Fitting a nanobody to a tail fiber assembly protein

A leucine projects from a helix of our target, a tail fiber assembly protein from Enterobacterales. Together with two phenylalanines and a proline, it forms a greasy patch with polar residues around its rim. The binder modelled against this patch is a nanobody of 116 residues.

Target sequence: MNYIFSAKNNAFYPVDMKDDYVIAGTWPEDGTLIDEEVFSKYALNLPPVGKIRGSEAGLPVWIDAPSLSHDEIVAIAEQKKSALRATADSEIAWRQDAVDVAMANEQEIDGLVKWKKYRVLLMRVDISKAPDINWPGVPA

Starting nanobody: QLQLVESGGGLVQAGGSMRLSCAASGTISNYLVGWHRQAPGKQRELVAKIFRSYIVYDDSVKGRFTISRDNTKNTVYLQMNSLKVEDTAVYYCAARDPLPVGLEYWGQGTQVTVSS

Predicted complex (target, then binder):
Amino acid sequence: MNYIFSAKNNAFYPVDMKDDYVIAGTWPEDGTLIDEEVFSKYALNLPPVGKIRGSEAGLPVWIDAPSLSHDEIVAIAEQKKSALRATADSEIAWRQDAVDVAMANEQEIDGLVKWKKYRVLLMRVDISKAPDINWPGVPA
Amino acid sequence: QLQLVESGGGLVQAGGSMRLSCAASGTISNYLVGWHRQAPGKQRELVAKIFRSYIVYDDSVKGRFTISRDNTKNTVYLQMNSLKVEDTAVYYCAARDPLPVGLEYWGQGTQVTVSS
Repeated sequence: MNYIFSAKNNAFYPVDMKDDYVIAGTWPEDGTLIDEEVFSKYALNLPPVGKIRGSEAGLPVWIDAPSLSHDEIVAIAEQKKSALRATADSEIAWRQDAVDVAMANEQEIDGLVKWKKYRVLLMRVDISKAPDINWPGVPA
Repeated sequence: QLQLVESGGGLVQAGGSMRLSCAASGTISNYLVGWHRQAPGKQRELVAKIFRSYIVYDDSVKGRFTISRDNTKNTVYLQMNSLKVEDTAVYYCAARDPLPVGLEYWGQGTQVTVSS
């Protein structure tokens, strides 16, 4: 059974379905004919650890998976900080309401102090130092 | 979104036979479909996979298990013969489109228990 590999699309196309792809307007112009062994290696098997499929000279090869850039790592840390802050805001707000209306029990007062301390530490986190961030412990 | 539902599991005596089915919610004729299993305390492992006429079995099941497909029913089968106690596991069906970069879809699993 024959396949072509499109390096441009990083995708395989079975030759026996060419007419269907041509009718749909999706048959690649850059296809390289490959045999079943190459197809099975790069399409039907998992990549080696740390690899993804790429191309070289029109043929599939395993290449190193892209690493995250520093900007991407910082963006992930910023998203985490934002989510943790939202949780802390919510946990503080209802406990503060209970205190304000003189309905708070001892557990709610203690929790309010813990969450306020947590939020102070959280806001001091410097995300530009990602991935080397010491996140404050989430209160129980 | 492709949904997969496994069926056919249950309790069977060692040496017996059982057939599992993986029914898909849509066309799977051009999908790589695999049966995987996970025994208690072990990692999930591939049992068999099929894509068109390409079929691969794990060495532990060769000659005993047969994978097949019925494209008119969008279903893949695993015929399990000469079952052993070590075949006891949750069996999962998984499918992915191998032609583009595609997502892998998993079923919920069906329990197979082989008693001695």

All the structures and verdicts here come from computation, and none from an experiment. Numbering runs sequentially along each chain, with no antibody scheme applied.

That leucine is the target's Leu44, and all three of the nanobody's binding loops, CDR1 to CDR3, reach it. Each candidate makes one replacement in the parent sequence, meaning the best nanobody so far.

The first candidate is V101I, in CDR3, where Val101 grazes the target's Asn10 and Arg53. Could V101I cost the binder some of its grip?

Prediction: Yes, the grip loosens. The candidate has no reliable pose, and valine stays. An extra methyl group may be awkward here, though such light contacts explain little.

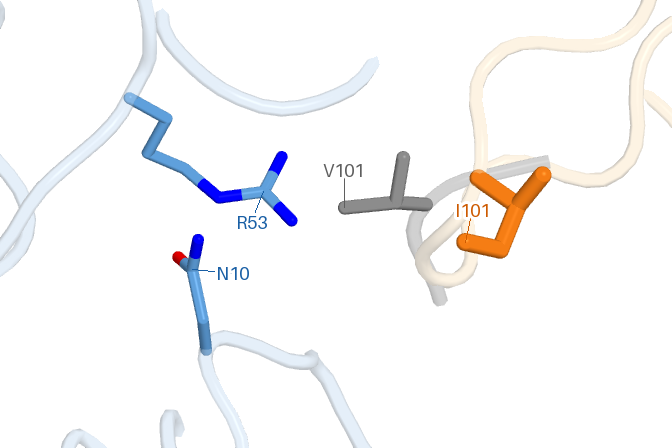
V101I overlaid on the parent's pose, with the old side chain gray, the new one orange, and the target's Asn10 and Arg53 blue. The close-ups each come from a single predicted structure, whose polar contacts are dashed; only those that persist from model to model count as bonds in the text.

Next door, P100R replaces a proline that only brushes the target's Ala11. What is the best estimate: does P100R strengthen, weaken or preserve binding?

Prediction: It strengthens binding greatly, and this candidate becomes the parent sequence. Arg100 lightly touches the target's Ala11, Tyr21 and Arg53, while the binder's Arg52 and Leu99 stop resting against target Pro14. Those contacts hardly account for the gain. A flexible, polar residue may suit this rim better than a rigid ring.

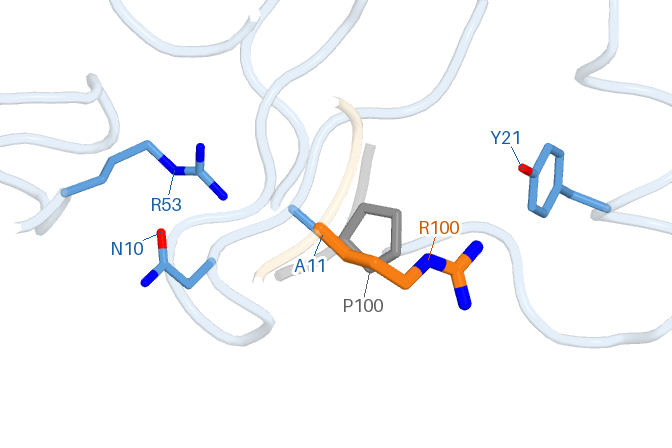
P100R beside the target's Asn10, Ala11, Tyr21 and Arg53.

In CDR1, L32R puts a charge in place of a leucine that leans on the target's Leu44. Is binding gained or reduced with L32R?

Prediction: Reduced, and sharply. No convincing complex emerges, so Leu32 is kept. Two leucines make a snug, oily contact that a long, charged arginine probably cannot reproduce.

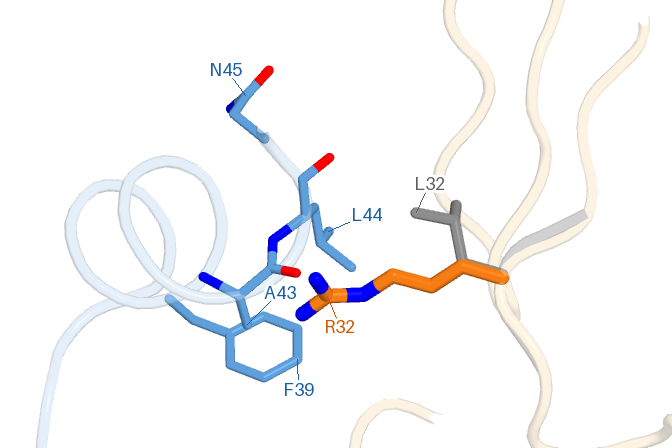
L32R overlaid on the parent's pose, with the target's Phe39, Ala43, Leu44 and Asn45.

P98A trims a CDR3 proline that also sits against the target's Leu44. Suppose we claim that this candidate and the parent sequence bind about equally. True or false?

Prediction: False; the candidate binds better, and P98A is carried forward. Ala98 skims the target's Phe12, Phe39, Ala43 and Leu44. The binder's Leu99 regains target Pro14 and gives up Tyr3, while its Lys49 loses a hydrogen bond to target Asn45. The small methyl group may let the loop settle more comfortably into the patch.

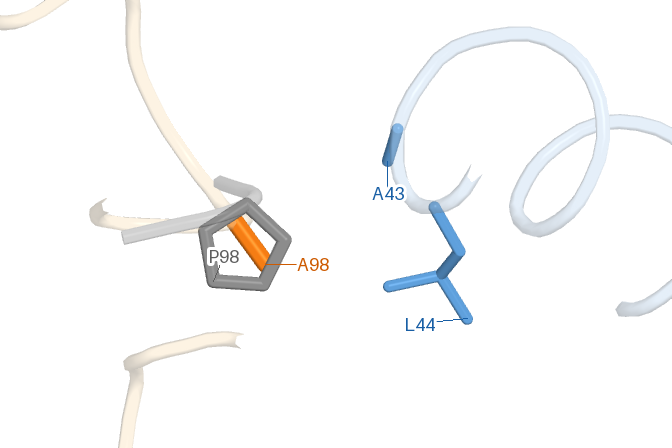
P98A next to the target's Ala43 and Leu44.

A98I puts a branched side chain where alanine makes those light contacts. If we swap in A98I, does the binder hold onto the target any differently?

Prediction: Yes, it loses much of its hold. The nanobody cannot be placed with confidence, and alanine stays. The surroundings are hydrophobic, but there is probably too little room for isoleucine.

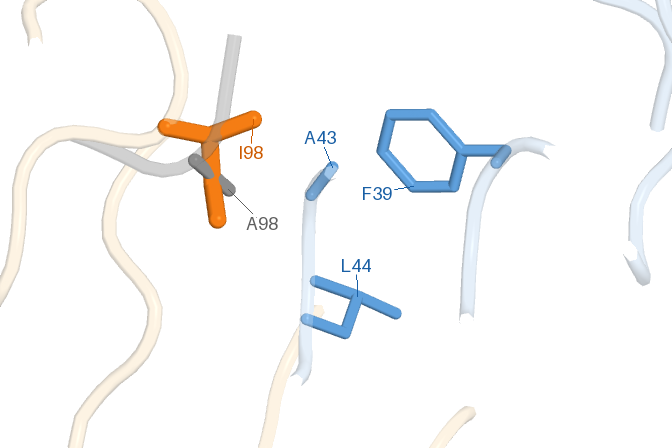
A98I overlaid on the parent's pose, with the target's Phe39, Ala43 and Leu44.

In CDR2, Y54F removes the hydroxyl from a tyrosine lying against the target's Leu44. How does this candidate compare with the parent sequence in expected affinity?

Prediction: It matches the parent closely. Phe54 lies against the same leucine, which suggests that the ring makes the contact and the hydroxyl adds little. The parent sequence keeps tyrosine.

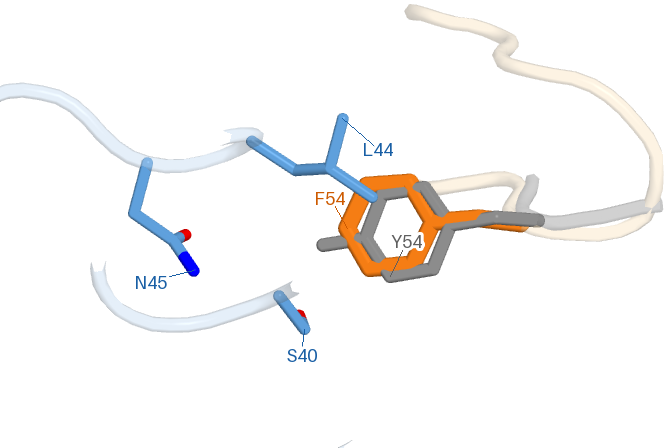
Y54F near the target's Ser40, Leu44 and Asn45.

R100Q takes the charge off the binder's Arg100, which now grazes the target's Asn10, Ala11 and Arg53. Could R100Q cost the binder some of its grip?

Prediction: No, the grip stays about as before. Gln100 grazes the same residues, so a positive charge seems unnecessary when the side chain is still flexible and polar. Arginine remains in place.

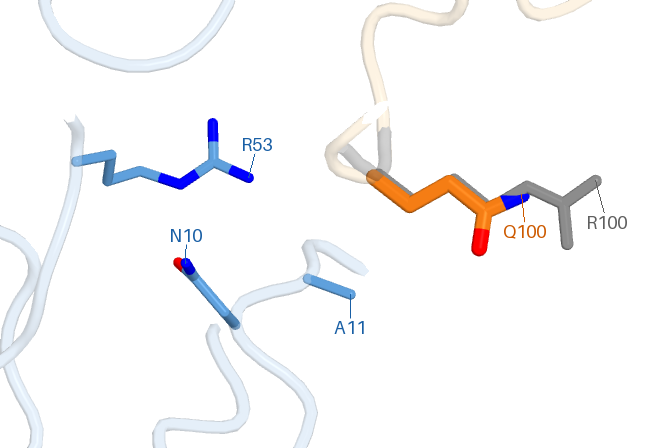
R100Q with the target's Asn10, Ala11 and Arg53.

Farther along CDR3, L103P replaces a leucine that has no lasting contact with the target. By our best estimate, does L103P strengthen, weaken or preserve binding?

Prediction: It strengthens binding, and joins the parent sequence. Pro103 makes no steady contact either, so the interface offers no explanation. Proline restricts the backbone, and might help hold the loop in a useful shape.

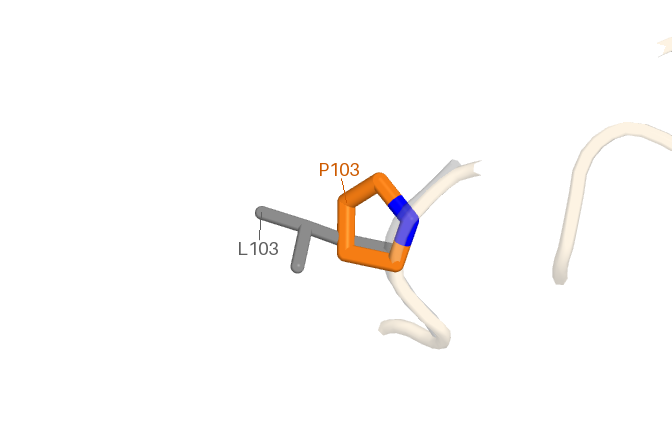
L103P, with the earlier binder overlaid on the new pose and no target residue near enough to draw.

L32G strips away the CDR1 side chain that meets the target's Leu44. Is binding gained or reduced with L32G?

Prediction: Greatly reduced. There is no dependable pose, and the parent sequence stands. Glycine likely leaves a gap beside the target's leucine, and may also make the loop floppier.

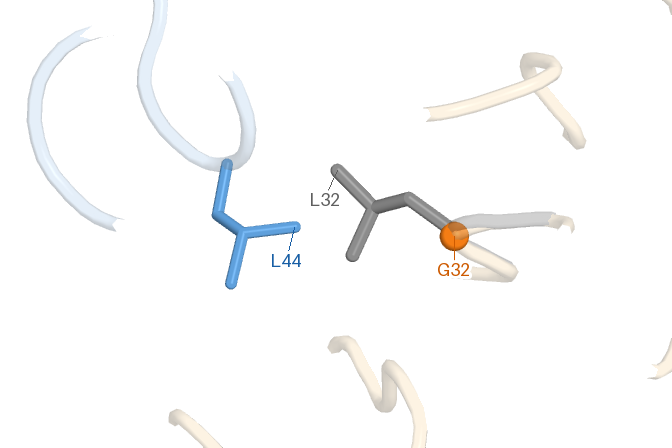
L32G overlaid on the parent's pose, beside the target's Leu44.

A98M brings a long, unbranched side chain to where alanine skims the target's Phe12, Phe39, Ala43 and Leu44. The claim is that candidate and parent bind about equally. True or false?

Prediction: False; the candidate binds far worse. It finds no clear placement and is set aside. Methionine bends more readily than isoleucine, so their shared problem is probably bulk.

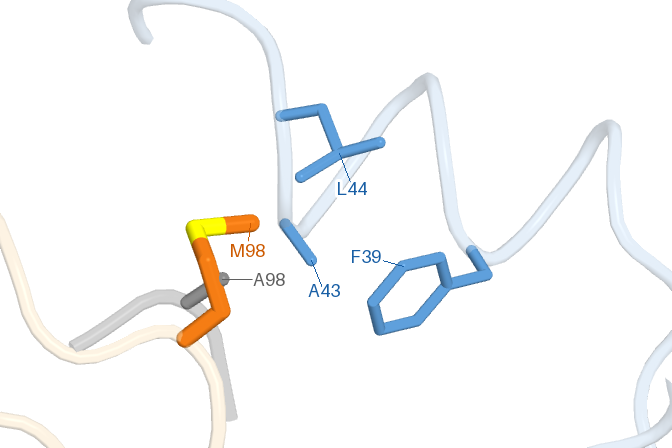
A98M overlaid on the parent's pose, among the target's Phe39, Ala43 and Leu44.

R100Y puts an aromatic ring where arginine brushes the target's Asn10, Ala11 and Arg53. With R100Y swapped in, does the binder hold on any differently?

Prediction: Yes, its hold is much weaker, so arginine stays. Yet Tyr100 presses on the target's Ala11 and hydrogen bonds to Tyr13. Target Arg53 also gains a hydrogen bond from the binder's Leu99 backbone and contact with Val101, although Leu99 leaves target Pro14. The stiff ring may pull the loop out of its preferred seat. Added contacts need not mean a better design.

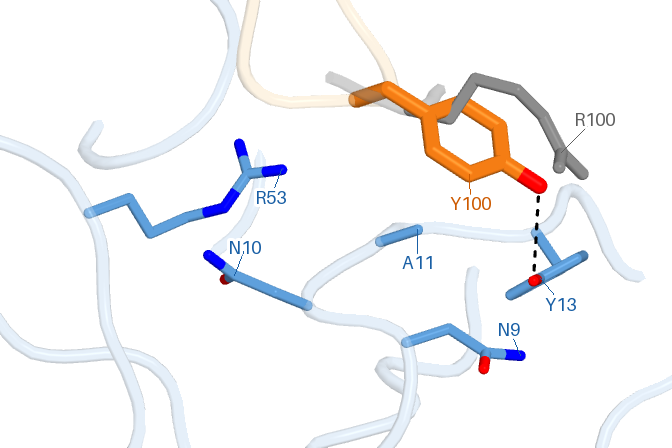
R100Y with the target's Asn9, Asn10, Ala11, Tyr13 and Arg53.

In CDR2, R52D reverses the charge of an arginine that rests on the target's Met1 and forms a salt bridge with Asp16. How does its expected affinity compare with that of the parent sequence?

Prediction: It falls far short. No trustworthy pose is found, and Arg52 is retained. Aspartate would remove the salt bridge and probably repel the target's Asp16.

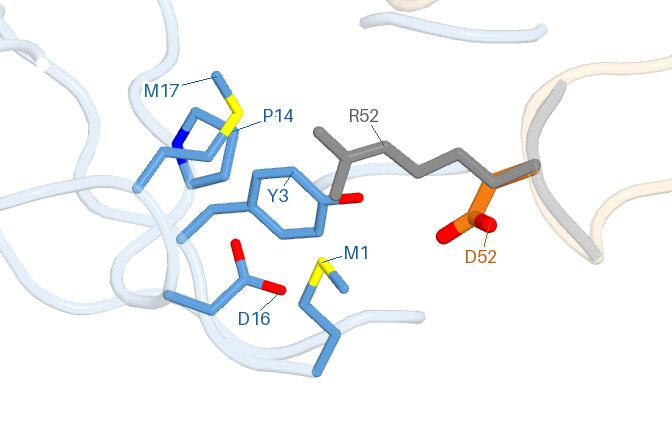
R52D overlaid on the parent's pose, with the target's Met1, Tyr3, Pro14, Asp16 and Met17.

R100P returns the starting proline to the spot where arginine lightly meets the target's Asn10, Ala11 and Arg53. Could R100P cost the present binder some grip?

Prediction: Yes, the grip loosens a great deal. The candidate lacks a settled pose and is dropped. This agrees with the earlier comparison of the two residues, and suggests that proline constrains the backbone unhelpfully here.

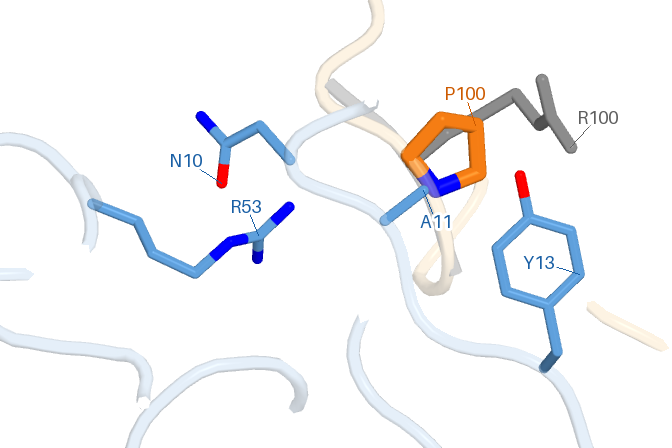
R100P overlaid on the parent's pose, near the target's Asn10, Ala11, Tyr13 and Arg53.

L99F enlarges a CDR3 leucine that nestles against the target's Phe12, Pro14 and Phe39, with a hydrogen bond between its backbone and that of Phe12. Is L99F estimated to strengthen, weaken or preserve binding?

Prediction: It preserves binding, and the parent sequence keeps leucine. Phe99 retains all those contacts and adds the target's Tyr3. Meanwhile the binder's Tyr54 picks up target Ser40, and its Arg52 slips off target Met1. This part of the patch seems roomy enough for either hydrophobic side chain.

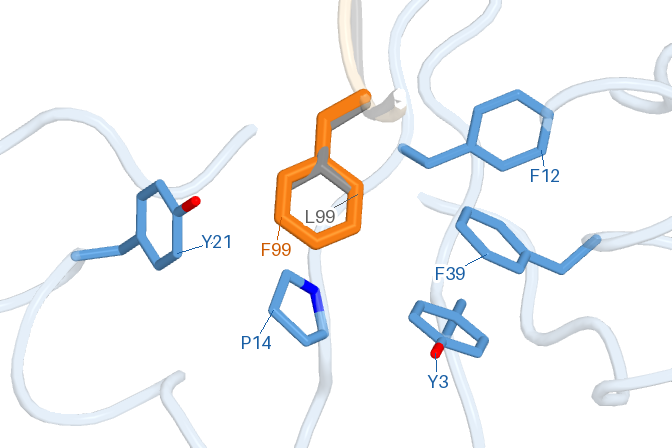
L99F among the target's Tyr3, Phe12, Pro14, Tyr21 and Phe39.

F51V shrinks a CDR2 phenylalanine that presses on the target's Phe39 and Leu44. Is binding gained or reduced with F51V?

Prediction: Reduced by a wide margin. The placement becomes uncertain, and Phe51 stays. Valine is hydrophobic too, but probably too short to span both target residues.

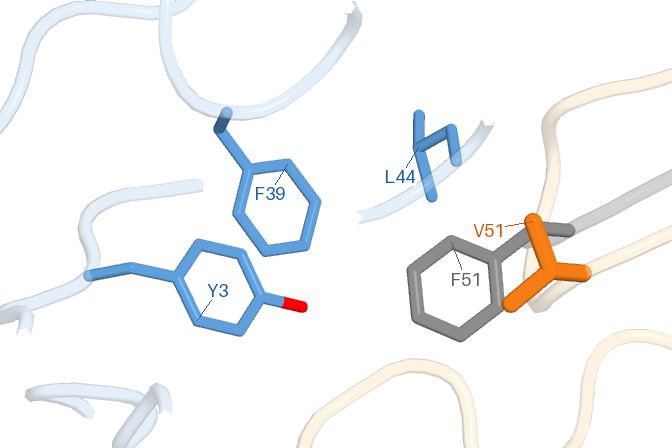
F51V overlaid on the parent's pose, with the target's Tyr3, Phe39 and Leu44.

A98S adds a hydroxyl to the alanine that grazes the target's Phe12, Phe39, Ala43 and Leu44. True or false: this candidate and the parent sequence bind about equally?

Prediction: False; the candidate binds much worse and is not kept. Ser98 still touches the target's Phe12, Ala43 and Leu44 lightly, trading Phe39 for Arg53. Since serine is small, the likely cost is a polar group in oily surroundings.

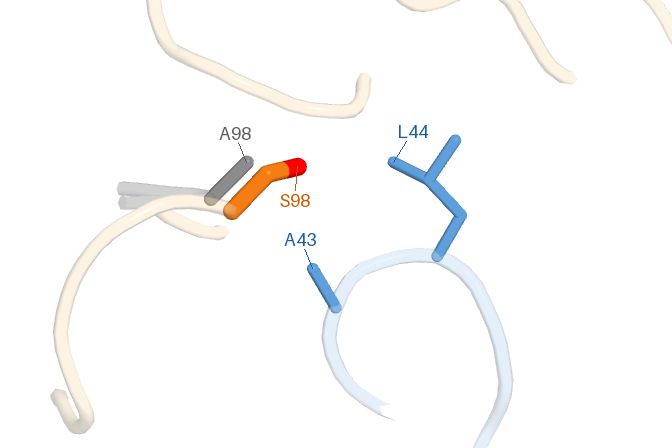
A98S beside the target's Ala43 and Leu44.

L32W puts a double ring in place of the leucine that leans on the target's Leu44. If we swap in L32W, does the binder hold on any differently?

Prediction: Yes, it loses hold badly. No credible pose results, and leucine stays. Tryptophan is probably too large, which, taken with arginine and glycine, points to a need for a medium hydrophobic side chain.

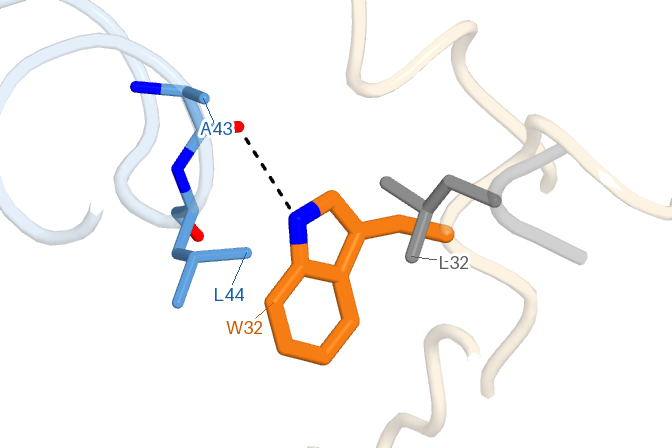
L32W overlaid on the parent's pose, with the target's Ala43 and Leu44.

The best design overall is P98A/P100R/L103P. It is predicted to bind far better than the starting nanobody, and its interface is modelled with moderate confidence.

Final nanobody: QLQLVESGGGLVQAGGSMRLSCAASGTISNYLVGWHRQAPGKQRELVAKIFRSYIVYDDSVKGRFTISRDNTKNTVYLQMNSLKVEDTAVYYCAARDALRVGPEYWGQGTQVTVSS

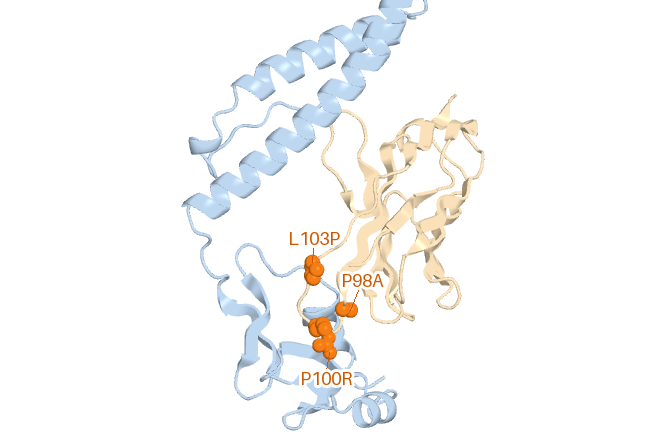
The final complex, with the target pale blue, the binder pale orange, and the side chains of P98A/P100R/L103P as orange spheres.

For this target, the predictions favor a closely fitted hydrophobic cover over Leu44 and Phe39. On the binder, that means a medium side chain like leucine at 32, an aromatic ring at 51, and either tyrosine or phenylalanine at 54. Position 99 takes leucine or phenylalanine, with its backbone bonded to the target's Phe12, while 98 does best with small, nonpolar alanine.

Around the rim, they favor the binder's Arg52 opposite the target's Asp16, flexible and polar arginine or glutamine at 100, valine over isoleucine at 101, and proline over leucine at 103. The binder's Lys49 and Arg96 hydrogen bond to the target backbone at Leu44 and Ala43 respectively, though no candidate tests them. The predictions argue against a charged, very large or absent side chain at 32, a short one at 51, an acid at 52, bulk or polarity at 98, and proline or tyrosine at 100.